# Editing a helical minibinder against a JAB1/MPN/MOV34 protein

The starting design is a 93-residue minibinder that lays its first helix across a JAB1/MPN/MOV34 metalloenzyme domain-containing protein from Beggiatoa. Structures and binding outcomes here all come from computation, and none has been measured.

Target sequence: MPMTVQLPRLLVLKLLEYAQHQANLDVYGLIGQTEGGSLHCYPATTHTPHTVDPQQYAELFKQMEQQQQQLFAVYRSYPTAPAYPASHDTVLTLYPNALYLIISLNTKGVLEIRGFQRHADCIQEVVLEVPTE

Starting binder sequence: SRYDEALRGRQGIEVVRAYAELFELWAEFVRVRESEGGSDEEAREILRRMADLVAQVSSSRRAREFLENLDIDGLSEDEYDDVLEEMLRFFPQ

A model of the two together, with the target as the first chain:
Amino acid sequence: MPMTVQLPRLLVLKLLEYAQHQANLDVYGLIGQTEGGSLHCYPATTHTPHTVDPQQYAELFKQMEQQQQQLFAVYRSYPTAPAYPASHDTVLTLYPNALYLIISLNTKGVLEIRGFQRHADCIQEVVLEVPTE
Amino acid sequence: SRYDEALRGRQGIEVVRAYAELFELWAEFVRVRESEGGSDEEAREILRRMADLVAQVSSSRRAREFLENLDIDGLSEDEYDDVLEEMLRFFPQ
Repeated sequence: MPMTVQLPRLLVLKLLEYAQHQANLDVYGLIGQTEGGSLHCYPATTHTPHTVDPQQYAELFKQMEQQQQQLFAVYRSYPTAPAYPASHDTVLTLYPNALYLIISLNTKGVLEIRGFQRHADCIQEVVLEVPTE
Repeated sequence: SRYDEALRGRQGIEVVRAYAELFELWAEFVRVRESEGGSDEEAREILRRMADLVAQVSSSRRAREFLENLDIDGLSEDEYDDVLEEMLRFFPQ
């Protein structure tokens, strides 16, 4: 059975806004989750579209630890390509239990968000559900 | 879930701290490898510290087998990135 993940509408809109405002640059970051289930974005401030910047990730994880949150997802945009599994960005596949969120253009040129998760040794797409609130 | 949500929450926060430490070590490793005066022994010591961190956060059979077979002194330069990426794969969520 494919996994289904609930995303707050405001989180989805925020991620799409990030990707739109940085139209020619990849945006990336982390999403942390509080004990109560609230989700918070930790956006990267340095743009390194093709490689891991370990200093940046260290800073983001330190911020998340300081807020006593656990890792919910890793996100990345591909502003000039359709969303698909992160075969071109192996860093997103290094978090074996994390949700991978990819923001990119669909075939109509509109930004979309898709989710992926590792299941065994395969990356599988998850169903993203956005509540009507 | 089989685990208490409070216990799982504490374990998740400890994993986030471990990610912060691992990426800090990775950043230090990159600086050592890119500096003209950086030594192979400094780089290998950082890799040993990363391996110790993996051992602290993972109890999986794959992680134990990876660490038991890891020969940091025998690694060539073209193997360092693969070893670092594999260490990230053993961090639990």

Along helix 1, the binder's Ile13 meets the target's Gln68, while Val16, Tyr19, Ala20 and Phe23 gather around the target's Phe61. Farther on, the binder's Trp26 and Ala27 rest against the target's Pro54. Binder Glu24 forms a salt bridge with target Lys62, and binder Arg31 hydrogen-bonds to target Gln55. Helix 4 and the binder's tail reach the target's Leu94 and Asn97.

Each trial edits the best binder so far, called the baseline, and is compared with it.

## Trial 1: Val16Tyr

Val16Tyr brings a large predicted loss and is discarded. The binder's valine nestles among the target's Phe61, Met64, Glu65, Gln70 and Leu71, whereas the tyrosine variant cannot be placed reliably. A site this enclosed probably suits a compact nonpolar side chain and lacks room for a phenol ring.

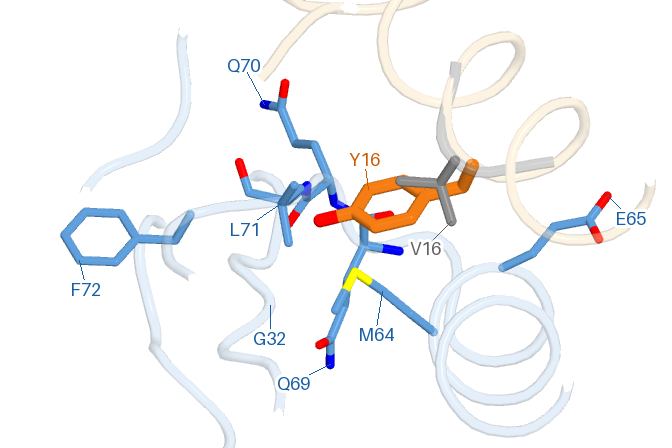
Val16Tyr laid onto the earlier pose near target Met64, Glu65, Gln70 and Leu71, with the old side chain gray, the new one orange and target residues blue. In every panel, a dashed line is a polar contact in that particular model; the text goes by what most predictions agree on, which may be fewer bonds.

## Trial 2: Asp4Thr/Arg49Lys

With Asp4Thr/Arg49Lys, the design is a better predicted binder and becomes the baseline. Neither position holds a steady target contact before or after. Elsewhere, binder Arg17 gains a salt bridge with target Glu65, binder Gln93 reaches target Ala98, and binder Tyr19 trades target Tyr95 for Pro96. Binder Leu88 lets go of target Leu94. The benefit appears indirect and cannot be assigned to either edit.

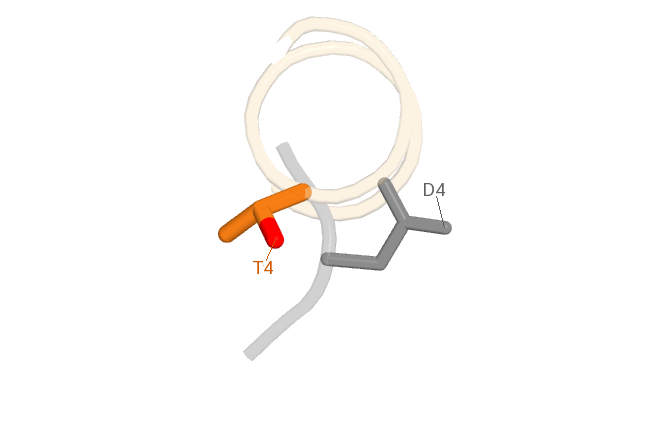
The Asp4Thr site, with no target residue near enough to draw.

## Trial 3: Arg17Pro

Arg17Pro makes a much poorer predicted binder, and arginine stays. The arginine lies against the target's Glu65 and pairs with its charge; with proline, no dependable pose emerges. Proline gives up the charge and lacks the backbone NH that a helix needs, so it may also distort helix 1.

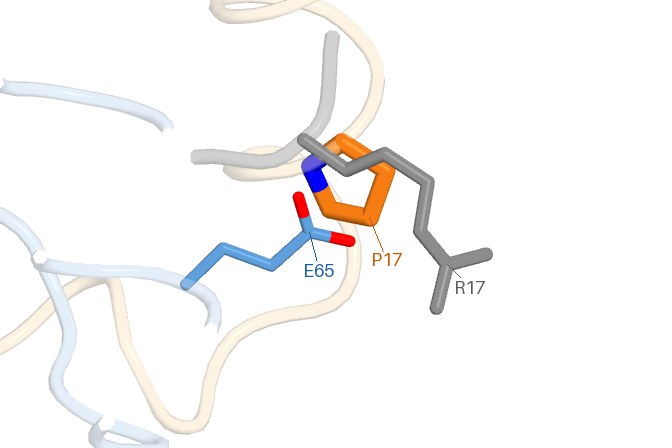
Arg17Pro laid onto the earlier pose beside target Glu65.

## Trial 4: Ala20Ile

A large predicted loss follows Ala20Ile, which is dropped. The binder's alanine sits against the target's Phe61 and Lys62, and the isoleucine variant has no clear placement. The two helices likely approach so closely here that a larger side chain pushes them apart.

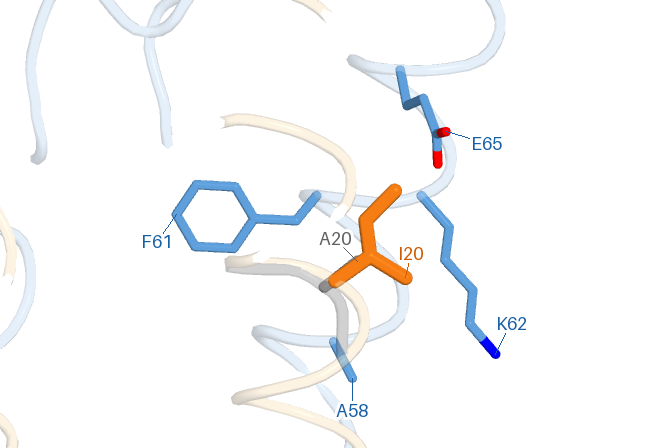
Ala20Ile laid onto the earlier pose among target Ala58, Phe61, Lys62 and Glu65.

## Trial 5: Tyr19Arg/Arg62Gln/Gln93Arg

Tyr19Arg/Arg62Gln/Gln93Arg is a far poorer predicted binder and is set aside. In the baseline, binder Tyr19 touches the target's Phe61, Leu71 and Pro96 and hydrogen-bonds to the backbone of its Asn97. Binder Arg62 pairs with target Asp121, and binder Gln93 meets target Asn97 and Ala98. The variant's pose is uncertain. Putting a charge in place of a ring among nonpolar neighbors is a plausible cause, but the other edits may contribute.

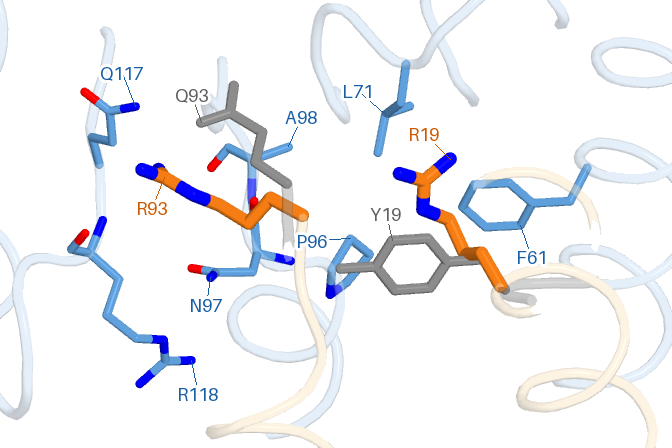
Tyr19Arg and Gln93Arg laid onto the earlier pose near target Phe61, Leu71, Pro96, Asn97 and Arg118.

## Trial 6: Ala27Lys

For Ala27Lys the predicted loss is large, so alanine remains. Its methyl group fits against the target's Pro54 and Gln55, while lysine leaves the complex without a trustworthy arrangement. A long, charged side chain is probably hard to accommodate at such close quarters.

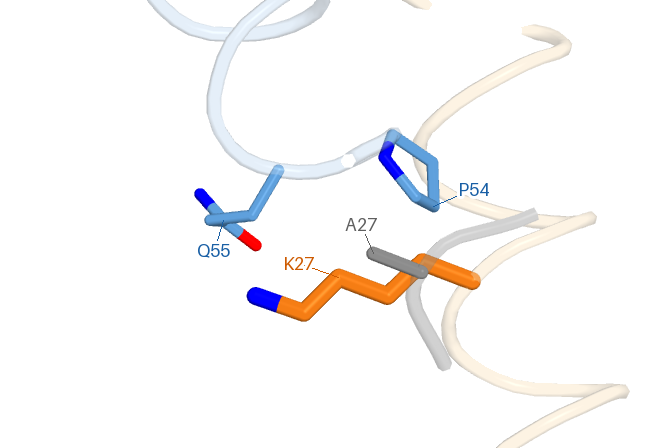
Ala27Lys laid onto the earlier pose next to target Pro54 and Gln55.

## Trial 7: Ala20Leu/Leu88Met

Ala20Leu/Leu88Met also yields a large predicted loss and is not kept. Binder Ala20 faces target Phe61 and Lys62, and binder Leu88 touches target Tyr95; the variant cannot be positioned with confidence. The result agrees with Ala20Ile in suggesting little spare room at position 20, although the methionine's effect is not separated out.

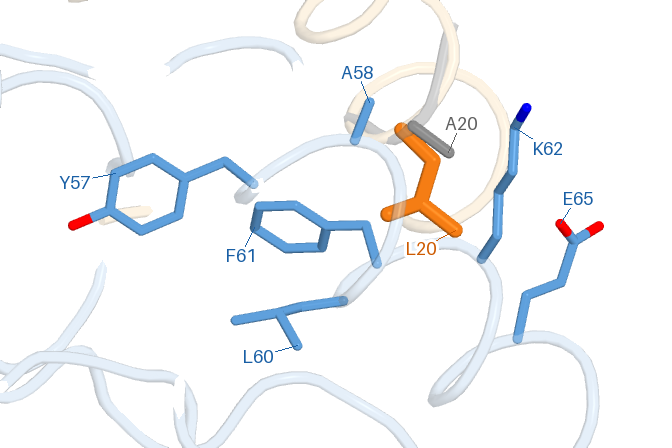
Ala20Leu laid onto the earlier pose near target Tyr57, Ala58, Phe61, Lys62 and Glu65.

## Trial 8: Gln56Glu

Gln56Glu turns the design into a much poorer predicted binder, and the baseline stands. This glutamine, in the binder's helix 2, has no lasting contact with the target, yet the glutamate variant lacks a reliable pose. The edit adds negative charge with little change in shape, and the contacts do not explain the result.

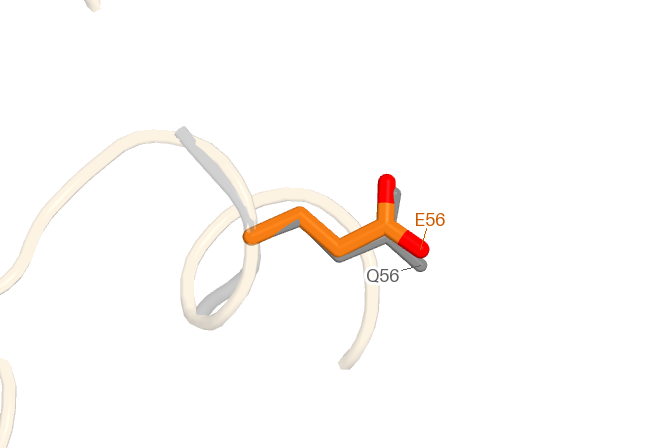
Gln56Glu laid onto the earlier pose, with no target residue close enough to show.

## Trial 9: Phe23Lys/Leu88Ile/Gln93Trp

Together, Phe23Lys/Leu88Ile/Gln93Trp produce a large predicted loss and are discarded. The binder's Phe23 covers the target's Pro54, Tyr57, Ala58 and Phe61, its Leu88 meets target Tyr95, and its Gln93 lies by target Asn97 and Ala98. No convincing pose remains after the edits. Lysine would be a poor substitute for a flat ring on that hydrophobic patch, though this trial cannot single it out.

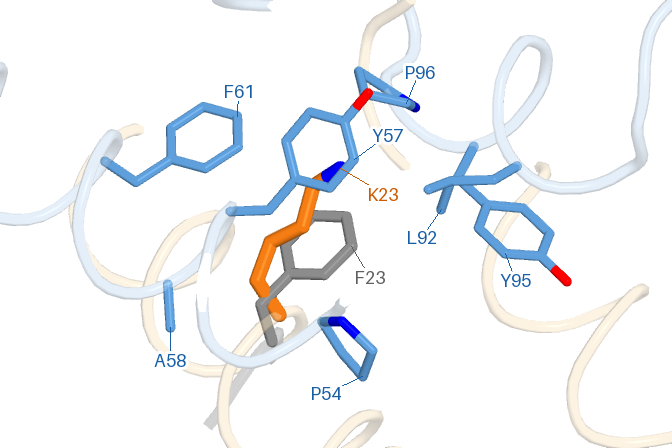
Phe23Lys laid onto the earlier pose amid target Pro54, Tyr57, Ala58, Phe61, Tyr95 and Pro96.

## Trial 10: Leu88Trp/Phe91Leu

The Leu88Trp/Phe91Leu variant is a far poorer predicted binder and goes no further. Binder Trp88 touches target Leu94, where leucine touched Tyr95, and binder position 91 loses its backbone hydrogen bond to target Asn97.

The changes extend to helix 1. Binder Tyr19 moves from target Pro96 to Tyr95, binder Phe23 picks up target Leu94, and binder Val16 loses target Leu71. Binder Arg89 is no longer near the like charge of target Arg118, but any relief seems outweighed by a less favorable fit along the target's loop.

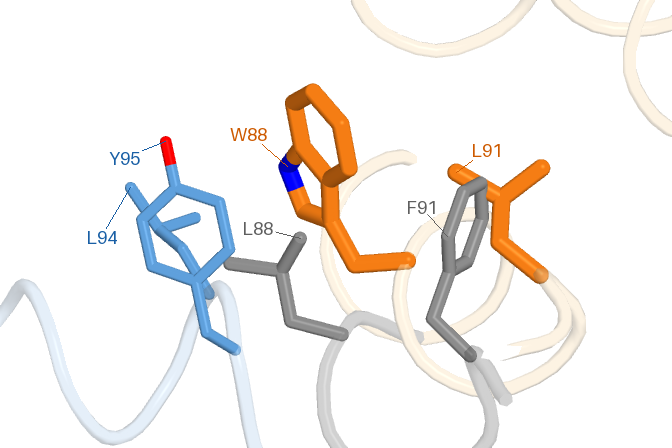
Leu88Trp and Phe91Leu beside target Leu94 and Tyr95.

## Trial 11: Gly9Tyr

Gly9Tyr gives a predicted gain and is carried forward. The binder's glycine only grazes the target's Gln70. Tyrosine lies against the target's Thr34, Glu35 and Gln70 and hydrogen-bonds to the backbones of its Glu35 and Gln68. There appears to be open space at this end of the interface, where a ring can cover more surface and a hydroxyl can reach polar backbone groups. Replacing glycine may also steady the helix.

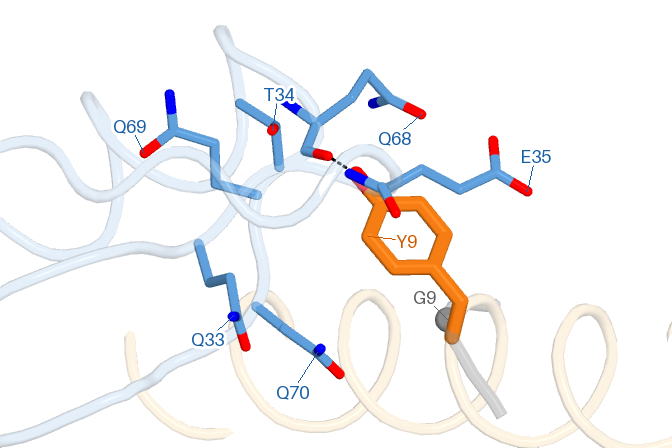
Gly9Tyr among target Thr34, Glu35, Gln68 and Gln70.

## Trial 12: Ile13Val/Trp26Met/Pro92Ala

Ile13Val/Trp26Met/Pro92Ala leaves predicted binding about level, so the baseline is retained. Binder Val13 keeps target Gln68 and adds Gln69. Binder Met26 keeps target Pro54 but loses the Val52 contact that tryptophan made. Position 92 has no steady target contact either way, while neighboring binder Gln93 loses target Asn97. These may be forgiving positions, or small effects may cancel.

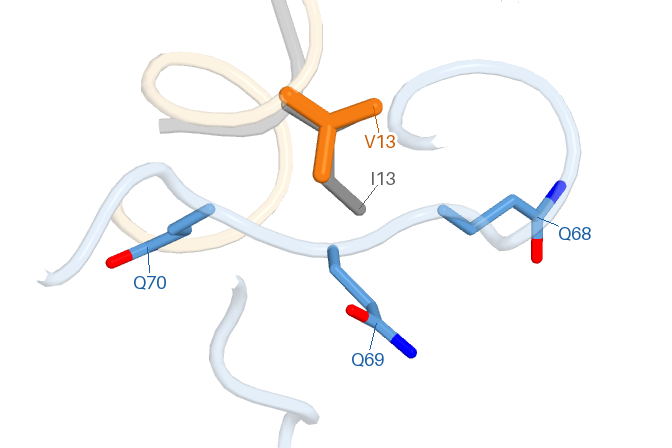
Ile13Val beside target Gln68, Gln69 and Gln70.

## Trial 13: Ile13Leu/Val15Leu/Asp52Glu

Ile13Leu/Val15Leu/Asp52Glu makes a better predicted binder, which becomes the baseline. Binder Leu13 spans target Gln68 and Gln69, while binder positions 15 and 52 still make no steady target contact. Binder Tyr9 gives up target Thr34 and its hydrogen bond to the Glu35 backbone.

Valine also reached target Gln69 without an overall gain, so that contact is not a sufficient explanation. All the new residues favor helices more than those they replace, which may help.

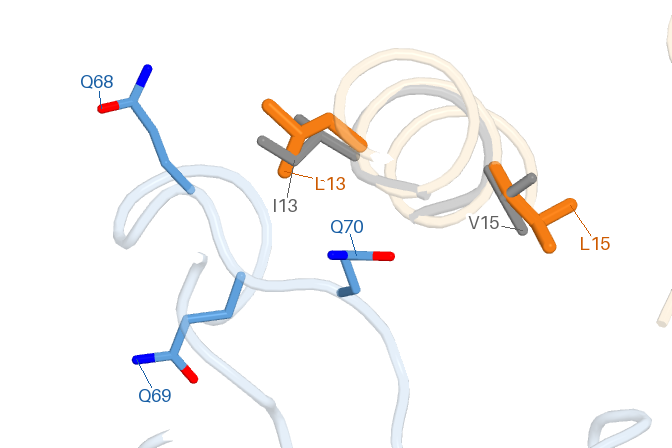
Ile13Leu and Val15Leu, with target Gln68, Gln69 and Gln70.

## Trial 14: Leu13Ile

Reverting with Leu13Ile causes a large predicted loss, and leucine is kept. Leucine rests on the target's Gln68 and Gln69, whereas the isoleucine variant has no secure placement. This isolates a preference for leucine in the present baseline. Earlier designs sit on the target with isoleucine or valine here, however, so the preference seems to depend on the surrounding sequence. The contacts do not account for its size.

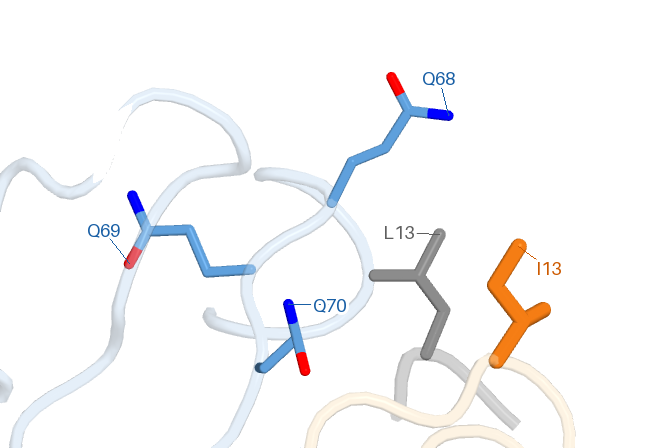
Leu13Ile laid onto the earlier pose near target Gln68, Gln69 and Gln70.

## Trial 15: Glu24Gln/Arg62Leu/Arg89Leu

Glu24Gln/Arg62Leu/Arg89Leu results in a much poorer predicted binder and is dropped. Binder position 24 loses its salt bridge with target Lys62. Binder position 89 loses one with target Asp121, along with its proximity to the like-charged Arg118. Binder position 62 has no steady contact in this baseline or the variant.

The pose shifts, with binder Tyr19 and Phe23 leaving target Pro96 and binder Gln93 leaving target Asn97. The charge pairs may help hold the binder in register, though neither is tested alone.

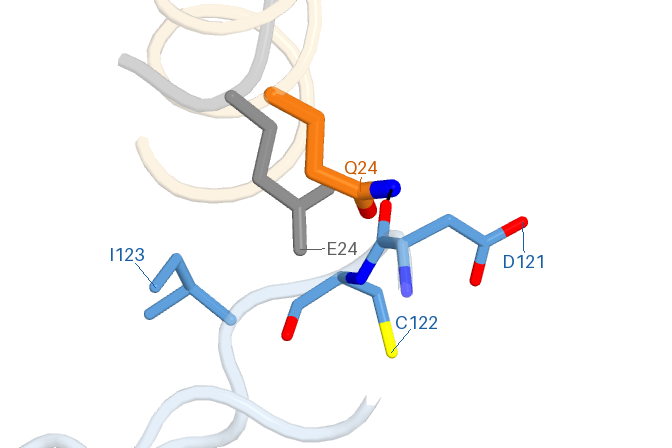
Glu24Gln with the old binder laid onto the new pose, near target Asp121, Cys122 and Ile123.

## Trial 16: Tyr9Leu/Trp26Arg/Leu88Ile

A large predicted loss comes with Tyr9Leu/Trp26Arg/Leu88Ile, leaving the baseline unchanged. Binder Tyr9 lies against target Glu35 and Gln70 and hydrogen-bonds to the Gln68 backbone. Binder Trp26 covers target Val52 and Pro54, and binder Leu88 meets target Leu94 and Tyr95. The variant's placement is unresolved. Leucine cannot make the tyrosine's side-chain hydrogen bond, arginine brings charge to a nonpolar patch, and isoleucine reshapes a contact; any could contribute.

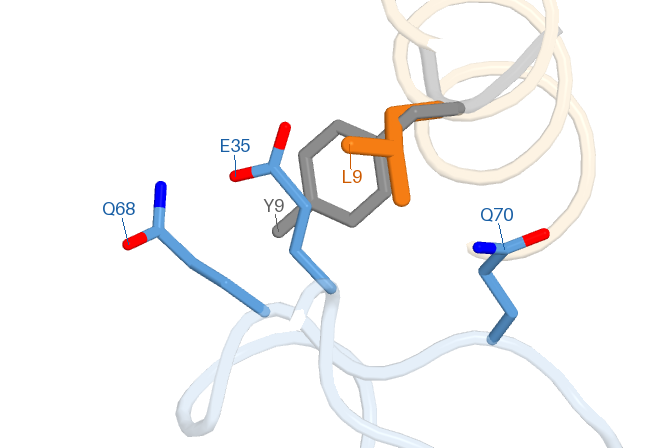
Tyr9Leu laid onto the earlier pose near target Glu35, Gln68 and Gln70.

## Trial 17: Val16Asp/Val30Asn/Phe91Met

Val16Asp/Val30Asn/Phe91Met is a far poorer predicted binder and is not adopted. Binder Val16 sits among target Met64, Glu65, Gln70 and Leu71, binder Val30 just brushes target Pro54, and binder Phe91 has no steady contact. The variant finds no reliable pose. Burying aspartate beside the target's negatively charged Glu65 is the likeliest problem, but it is not isolated.

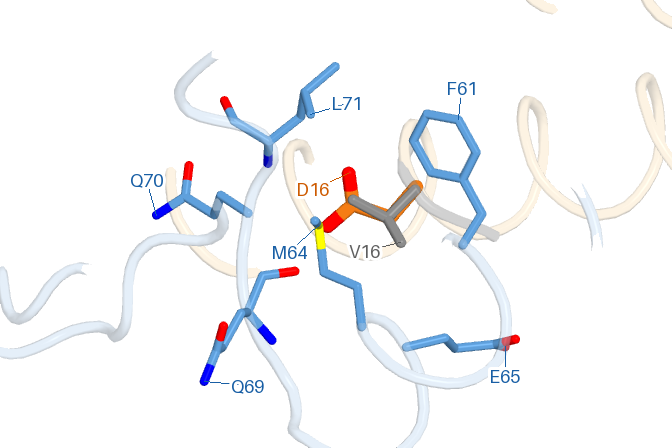
Val16Asp laid onto the earlier pose among target Phe61, Met64, Glu65, Gln70 and Leu71.

## The final design

The best design is the one from trial 13, carrying Asp4Thr/Gly9Tyr/Ile13Leu/Val15Leu/Arg49Lys/Asp52Glu. It is a far better predicted binder than the start, and its interface is modelled with confidence.

Final binder sequence: SRYTEALRYRQGLELVRAYAELFELWAEFVRVRESEGGSDEEAREILRKMAELVAQVSSSRRAREFLENLDIDGLSEDEYDDVLEEMLRFFPQ

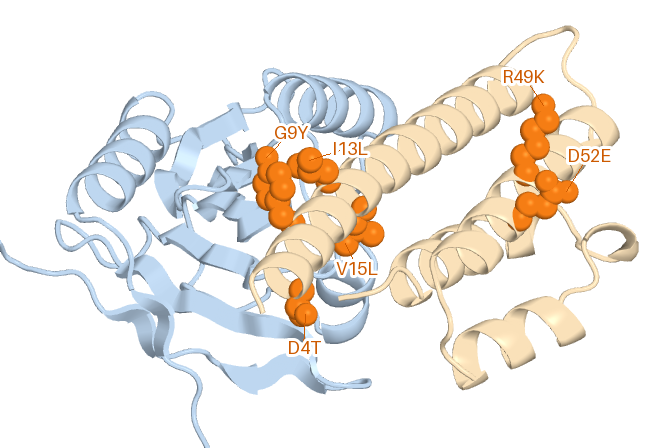
The whole final complex, with the target pale blue, the binder pale orange and side chains that differ from the start as orange spheres.

## What this target wants from a binder

The predictions favor a continuous helix 1 with side chains sized to their surroundings. At the binder's position 9, tyrosine extends the interface to target Glu35, Gln68 and Gln70. Leucine is preferred at 13 in the final sequence, and compact, nonpolar valine suits 16. Alanines at 20 and 27 appear to let the helix lie close.

On less direct evidence, the predictions favor aromatic binder residues at 19 and 23, over target Phe61 and Pro96, and nonpolar ones at 26 and 88, against target Pro54 and Leu94 respectively. They also support keeping binder Arg17 by target Glu65, and pairing binder Glu24 with target Lys62 and binder Arg89 with target Asp121.

The clearest things to avoid in the binder are bulky side chains at 16, 20 and 27 and proline at 17, followed by charges on the hydrophobic face. Positions away from the interface deserve care too, since edits there accompany both predicted gains and a large predicted loss.